# Side-chain variants of a minibinder against a DUF4237 protein

A tryptophan on a helix, with tyrosines and phenylalanines nearby, marked the site addressed on the target, a DUF4237 domain-containing protein from Eubacteriales. The starting design was a helical minibinder of 63 residues.

Target sequence: MFKEGKSFDEVKKVVEGGLSESGLDSGLTQSQIEKIVNTPKGSRPDPSSYLSQEYIEAHLAQFNDGVSVIQTEWAYKRYSEINGFVGVPDDNSLFVMPKNYCDDVIERANGNISIIEKELGFPEGYFSDGGGLIRIDAPNTPELNIRIPSGNETGANIHWIPGGKTSGGVPEAITNTIPLKDTTITRIDVD

Starting binder: MITREELEKNGLRAYPILIRFGPKPALRSIKNEKIKKLFEEFIELHEKKGITVEEFINEVMSR

All structures and effects on binding came from computational prediction, and none was measured. Each variant carried substitutions in the binder and was compared with the baseline, the best design up to that point.

## 1. Arg20Gln

Arg20, in the binder's first helix, lay against target Val69 and Gln71 and hydrogen-bonded to the backbones of Ile70 and Thr72. Glutamine was predicted to improve binding, and this variant became the baseline. Gln20 kept all those contacts except Val69, suggesting that a shorter, uncharged side chain better suited this target strand.

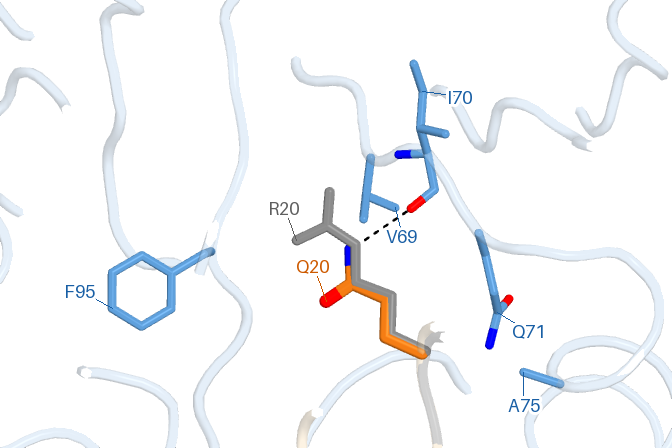
Arg20Gln beside target Val69, Ile70 and Gln71, with the old side chain gray, the new one orange and target residues blue. These views use one predicted model apiece and draw its polar contacts as dashes; the text goes by what most predictions agree on, which may be fewer bonds.

## 2. Phe21Glu and Glu47Ala

Binder Phe21 sat among target Thr72, Phe122, Tyr126 and Phe127, while Glu47, in the binder's third helix, hydrogen-bonded to target Tyr79. Predicted binding was far weaker with both replaced, and the pair was dropped. No reliable complex emerged. Putting a charge into an aromatic pocket was a plausible cause, although the two effects were not separated.

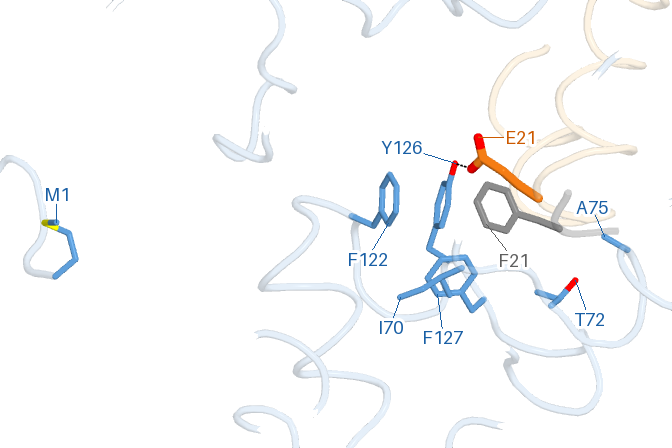
Phe21Glu with target Thr72, Phe122, Tyr126 and Phe127.

## 3. Lys24Glu and Pro25Leu

In the binder's second helix, Lys24 formed a salt bridge with target Asp129, and Pro25 rested on target Tyr126. Together the substitutions were predicted to destabilize the complex severely, so the baseline stood. The binder could not be placed with confidence. Glutamate may have repelled Asp129, leucine may have crowded Tyr126, or both.

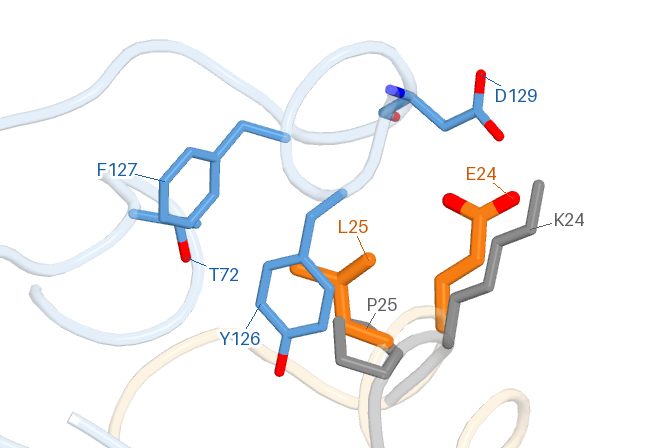
Lys24Glu and Pro25Leu near target Tyr126, Phe127 and Asp129.

## 4. Gln20Leu

Binder Gln20 contacted target Gln71 and hydrogen-bonded to the backbones of Ile70 and Thr72. Leucine left predicted binding about the same, and glutamine stayed. Leu20 gave up the Ile70 bond but reached Val69 and added hydrogen bonding to Thr72, while binder Ile19 gained contact with target Gly87. With two neutral residues performing alike, arginine's charge or length seemed the likelier liability at this position.

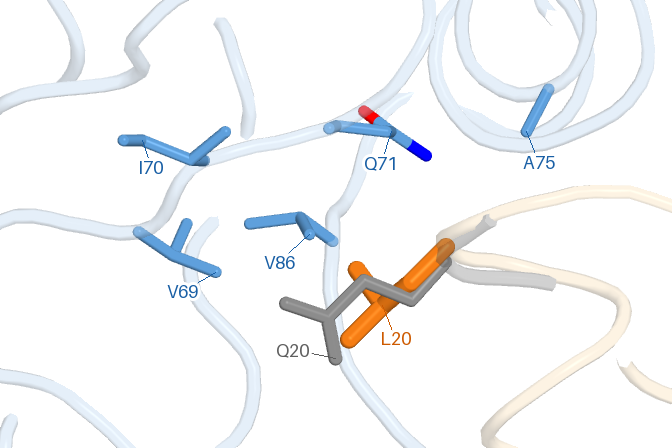
Gln20Leu alongside target Val69, Ile70 and Gln71.

## 5. Lys31Glu

Lys31, in a binder loop, had no persistent contact with the target. Reversing its charge made little difference to predicted binding and was not adopted. Glutamate found no partner either, which probably explained the indifference. Elsewhere, binder Leu18 picked up a contact with target Trp74.

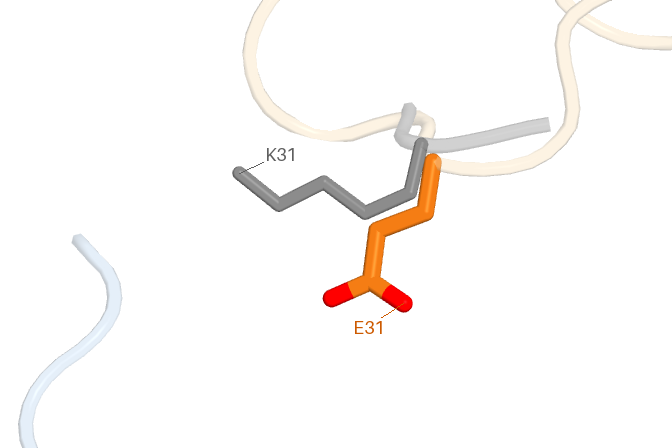
Lys31Glu, with no target residue near enough to be drawn.

## 6. Arg13Lys and Ile19Val

In the first helix, binder Arg13 grazed target Ile158. Binder Ile19 nestled against target Tyr79 and Val88, with a backbone hydrogen bond to Gln71. The pair was predicted to impair binding and was set aside. Lys13 made no lasting contact, and Val19 kept Gln71 and Tyr79 but lost Val88. Valine, one carbon smaller, may have underfilled this hydrophobic patch, though the lysine could also have contributed.

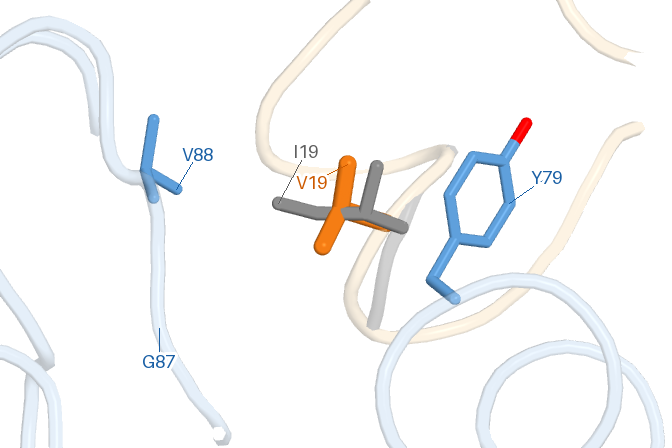
Ile19Val with target Tyr79, Gly87 and Val88.

## 7. Leu12His

Leu12, in the binder's first helix, only brushed target Thr154. With histidine, predicted binding was essentially unchanged, and leucine was retained. His12 made the same glancing contact, consistent with a peripheral position where polarity mattered little.

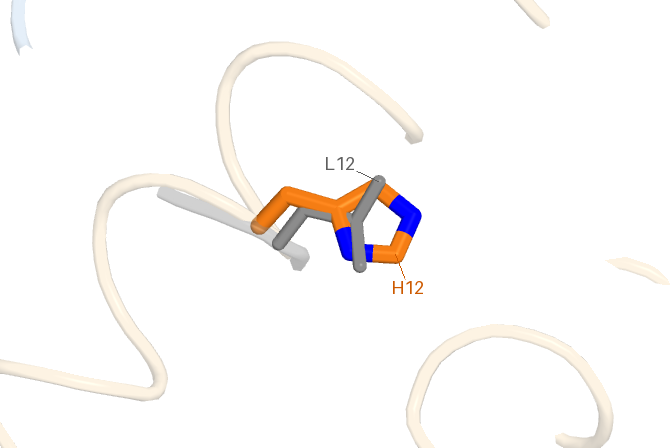
Leu12His, with no target residue within drawing distance.

## 8. Phe21Tyr

The ring of binder Phe21 occupied the pocket lined by target Thr72, Phe122, Tyr126 and Phe127. Adding a hydroxyl was predicted neither to stabilize nor to destabilize the complex appreciably, so the baseline held. Tyr21 preserved that packing and the backbone hydrogen bond to Thr72, implying that either ring fitted. Binder Glu47 exchanged its bond to target Tyr79 for contact with Trp74.

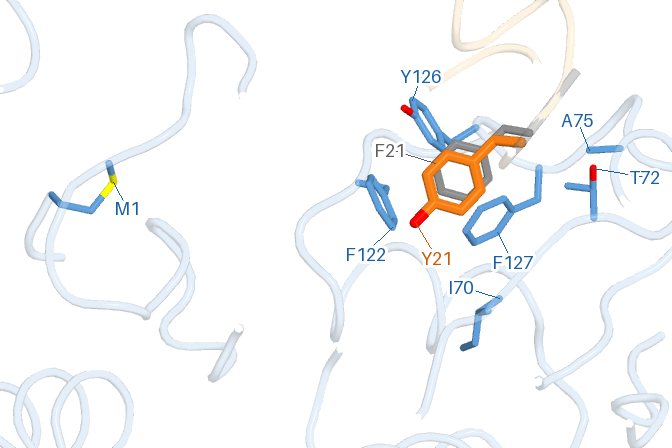
Phe21Tyr among target Thr72, Phe122, Tyr126 and Phe127.

## 9. Pro16Ala

Pro16, within the binder's first helix, pressed against target loop residues Val88, Thr154 and Gly155. Predicted binding was stronger with alanine, which was carried forward. Ala16 merely skimmed those residues. Meanwhile, binder Leu18 reached target Trp74, and binder His46 replaced Glu47 as the hydrogen-bond partner of target Tyr79.

A small, helix-favoring residue may have let the binder settle more comfortably. The Trp74 contact alone was an unlikely explanation, since it had also appeared in variants 5, 6 and 8.

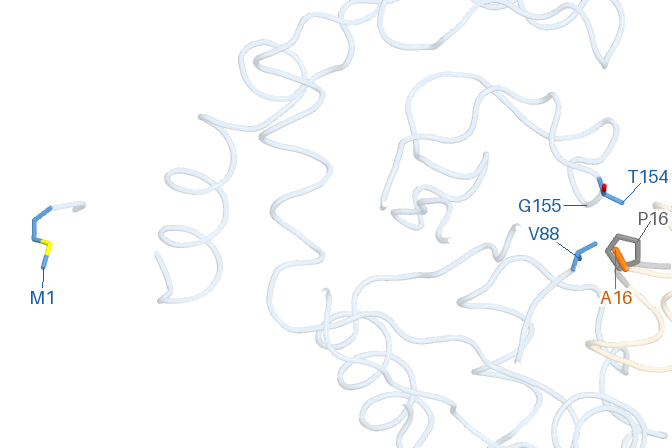
Pro16Ala facing target Val88, Thr154 and Gly155.

## 10. Leu18Phe

Leu18, also in the first helix, now lay against target Trp74 and Tyr79. Phenylalanine was predicted to destabilize the complex and was not kept. It touched the same aromatic pair, but binder Ile19 lost target Val88, and binder Gln20 lost its packing against target Gln71. The larger ring may have nudged its neighbors away from the surface.

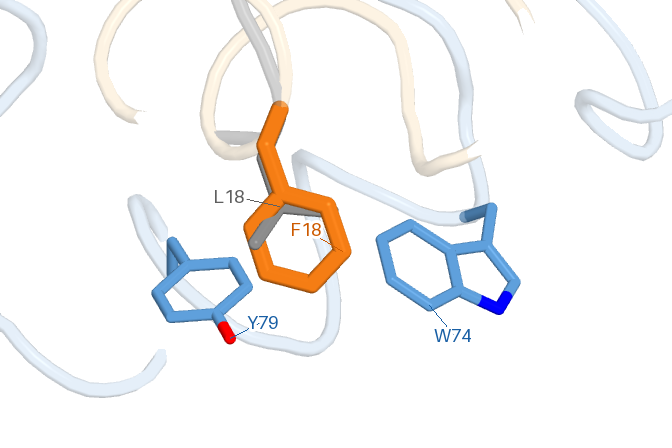
Leu18Phe next to target Trp74 and Tyr79.

## 11. Ala16Gln

Binder Ala16 made only light contact with target Val88, Thr154 and Gly155. Glutamine was predicted to impair binding greatly, and alanine remained. Gln16 leaned on Val88, while binder Ile19 lost that contact and binder His46 lost its hydrogen bond to target Tyr79. Alanine's advantage over both proline and glutamine suggested that room here was limited.

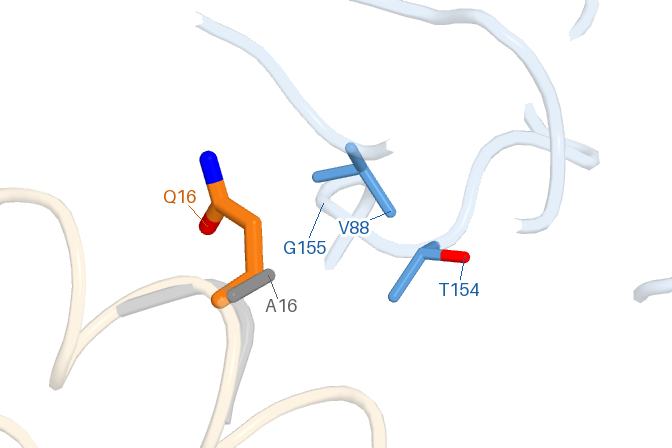
Ala16Gln with target Val88, Thr154 and Gly155.

## 12. His46Leu

His46, in the binder's third helix, both rested against target Tyr79 and hydrogen-bonded to it. Leucine gave weaker predicted binding, leaving the baseline in place. It kept the packing, but its side chain could not hydrogen-bond. That loss probably accounted for the result, despite firmer contact between binder Ala16 and target Thr154.

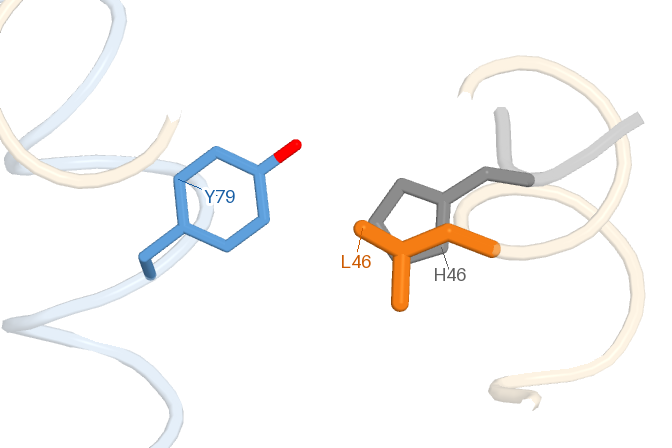
His46Leu beside target Tyr79.

## 13. Phe21Thr and Arg28Val

Binder Phe21 filled the aromatic pocket, and Arg28, in the second helix, lightly touched target Pro123 and Tyr126. Predicted binding was much weaker for this variant, which was discarded.

Thr21 still hydrogen-bonded to target Thr72 through the backbone but packed only against Phe127, and binder Val28 just reached target Tyr126. Binder Gln20 traded its usual strand contacts for a backbone hydrogen bond to target Gln71. An underfilled pocket may have shifted the binder, although a share for Arg28Val could not be excluded.

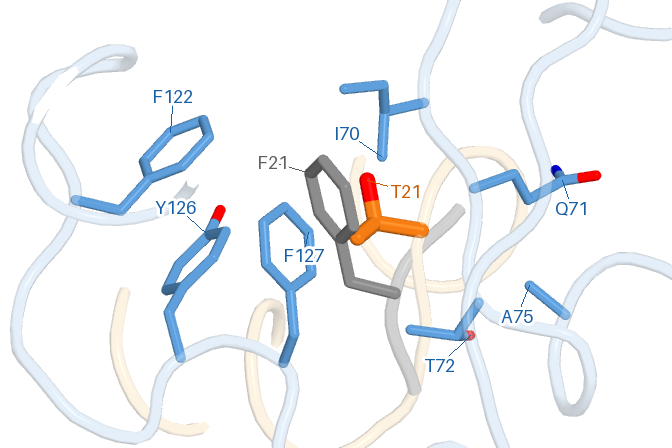
Phe21Thr with target Thr72, Phe122, Tyr126 and Phe127.

## 14. Lys9Glu and Lys31Glu

Lys9, in the binder's first helix, had no steady partner, and loop residue Lys31 grazed target Ile158 in this baseline. The two charge reversals were predicted to stabilize the complex, and both entered the baseline.

Glu9 formed a salt bridge with target Lys41, whereas Glu31 made no lasting contact. Binder Arg13 settled against target Gly155, and binder Arg28 gained a salt bridge to target Glu4 and closer packing with Tyr126. Because Lys31Glu alone had been neutral, Glu9 seemed the likelier contributor, but it was never tested by itself.

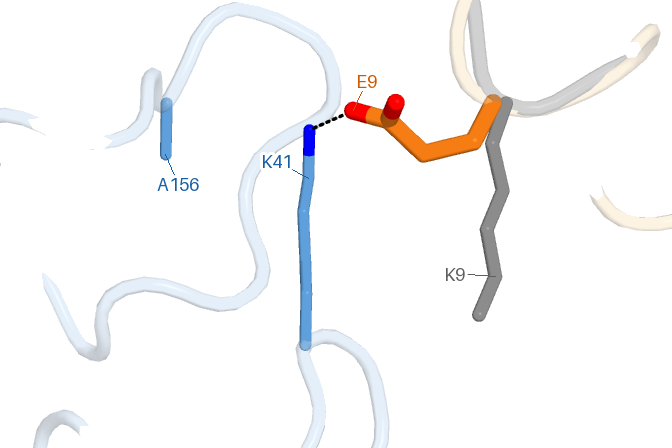
Lys9Glu near target Lys41 and Ala156.

## 15. Gly22Lys and Glu47Val

Gly22, in the turn between the binder's first two helices, skimmed target Thr72, Trp74 and Ala75. Binder Glu47 no longer had a regular target contact. The substitutions were predicted to impair binding severely, and neither was retained. With no dependable model of the complex, contacts could not explain the result. The turn may have needed glycine's small size or backbone freedom, though Glu47Val could also have mattered.

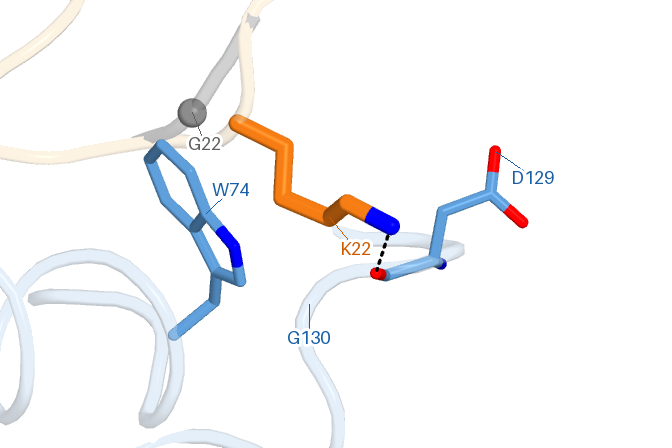
Gly22Lys with target Trp74, Asp129 and Gly130.

## 16. Leu12Tyr

Binder Leu12 lay just within reach of target Asp90 and Thr154. Predicted binding hardly moved with tyrosine, so leucine stayed. Tyr12 only brushed Thr154, as histidine had, again pointing to a tolerant position on the rim.

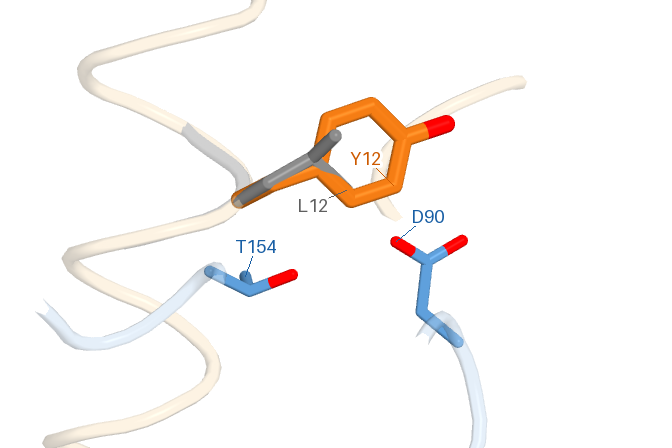
Leu12Tyr near target Asp90 and Thr154.

## The best design

Variant 14 was the best overall, carrying Lys9Glu, Pro16Ala, Arg20Gln and Lys31Glu. Its predicted binding was far stronger than that of the starting design, and its interface was modelled with confidence.

Final binder: MITREELEENGLRAYAILIQFGPKPALRSIENEKIKKLFEEFIELHEKKGITVEEFINEVMSR

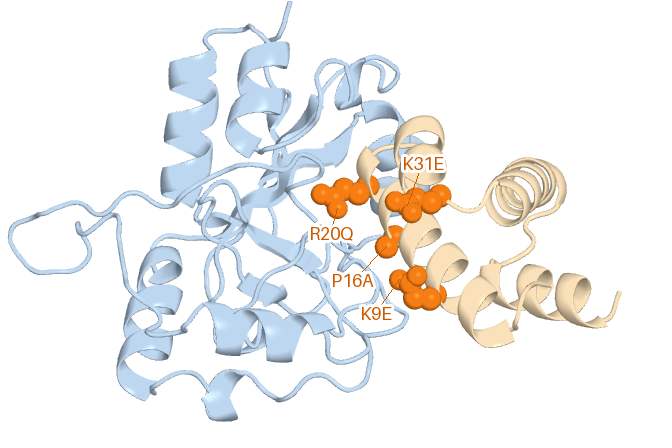
The whole final complex, with the target pale blue, the binder pale orange and side chains that differ from the start as orange spheres.

## What the target wanted from a binder

The predictions favored an interface centered on binder positions 18 to 21. Phenylalanine or tyrosine at 21 suited the pocket of target Phe122, Tyr126 and Phe127, and neutral glutamine or leucine at 20 suited the adjoining strand. Isoleucine at 19 spanned target Tyr79 and Val88, while leucine at 18 covered Trp74 and Tyr79. Nearby, small alanine did best at 16.

Around that core, the favored design paired binder His46 with target Tyr79 through a hydrogen bond, and binder Glu9, Lys24 and Arg28 with target Lys41, Asp129 and Glu4, respectively, through salt bridges. Binder Pro23 and Pro25 lay against target Trp74 and Tyr126. Binder positions 12 and 31 tolerated the changes tried.

The predictions disfavored arginine at 20, extra bulk at 16 or 18, and nonpolar leucine at 46. Paired substitutions argued, less conclusively, against removing the ring at 21, shortening Ile19, enlarging Gly22, or reversing the charge at 24 while replacing Pro25.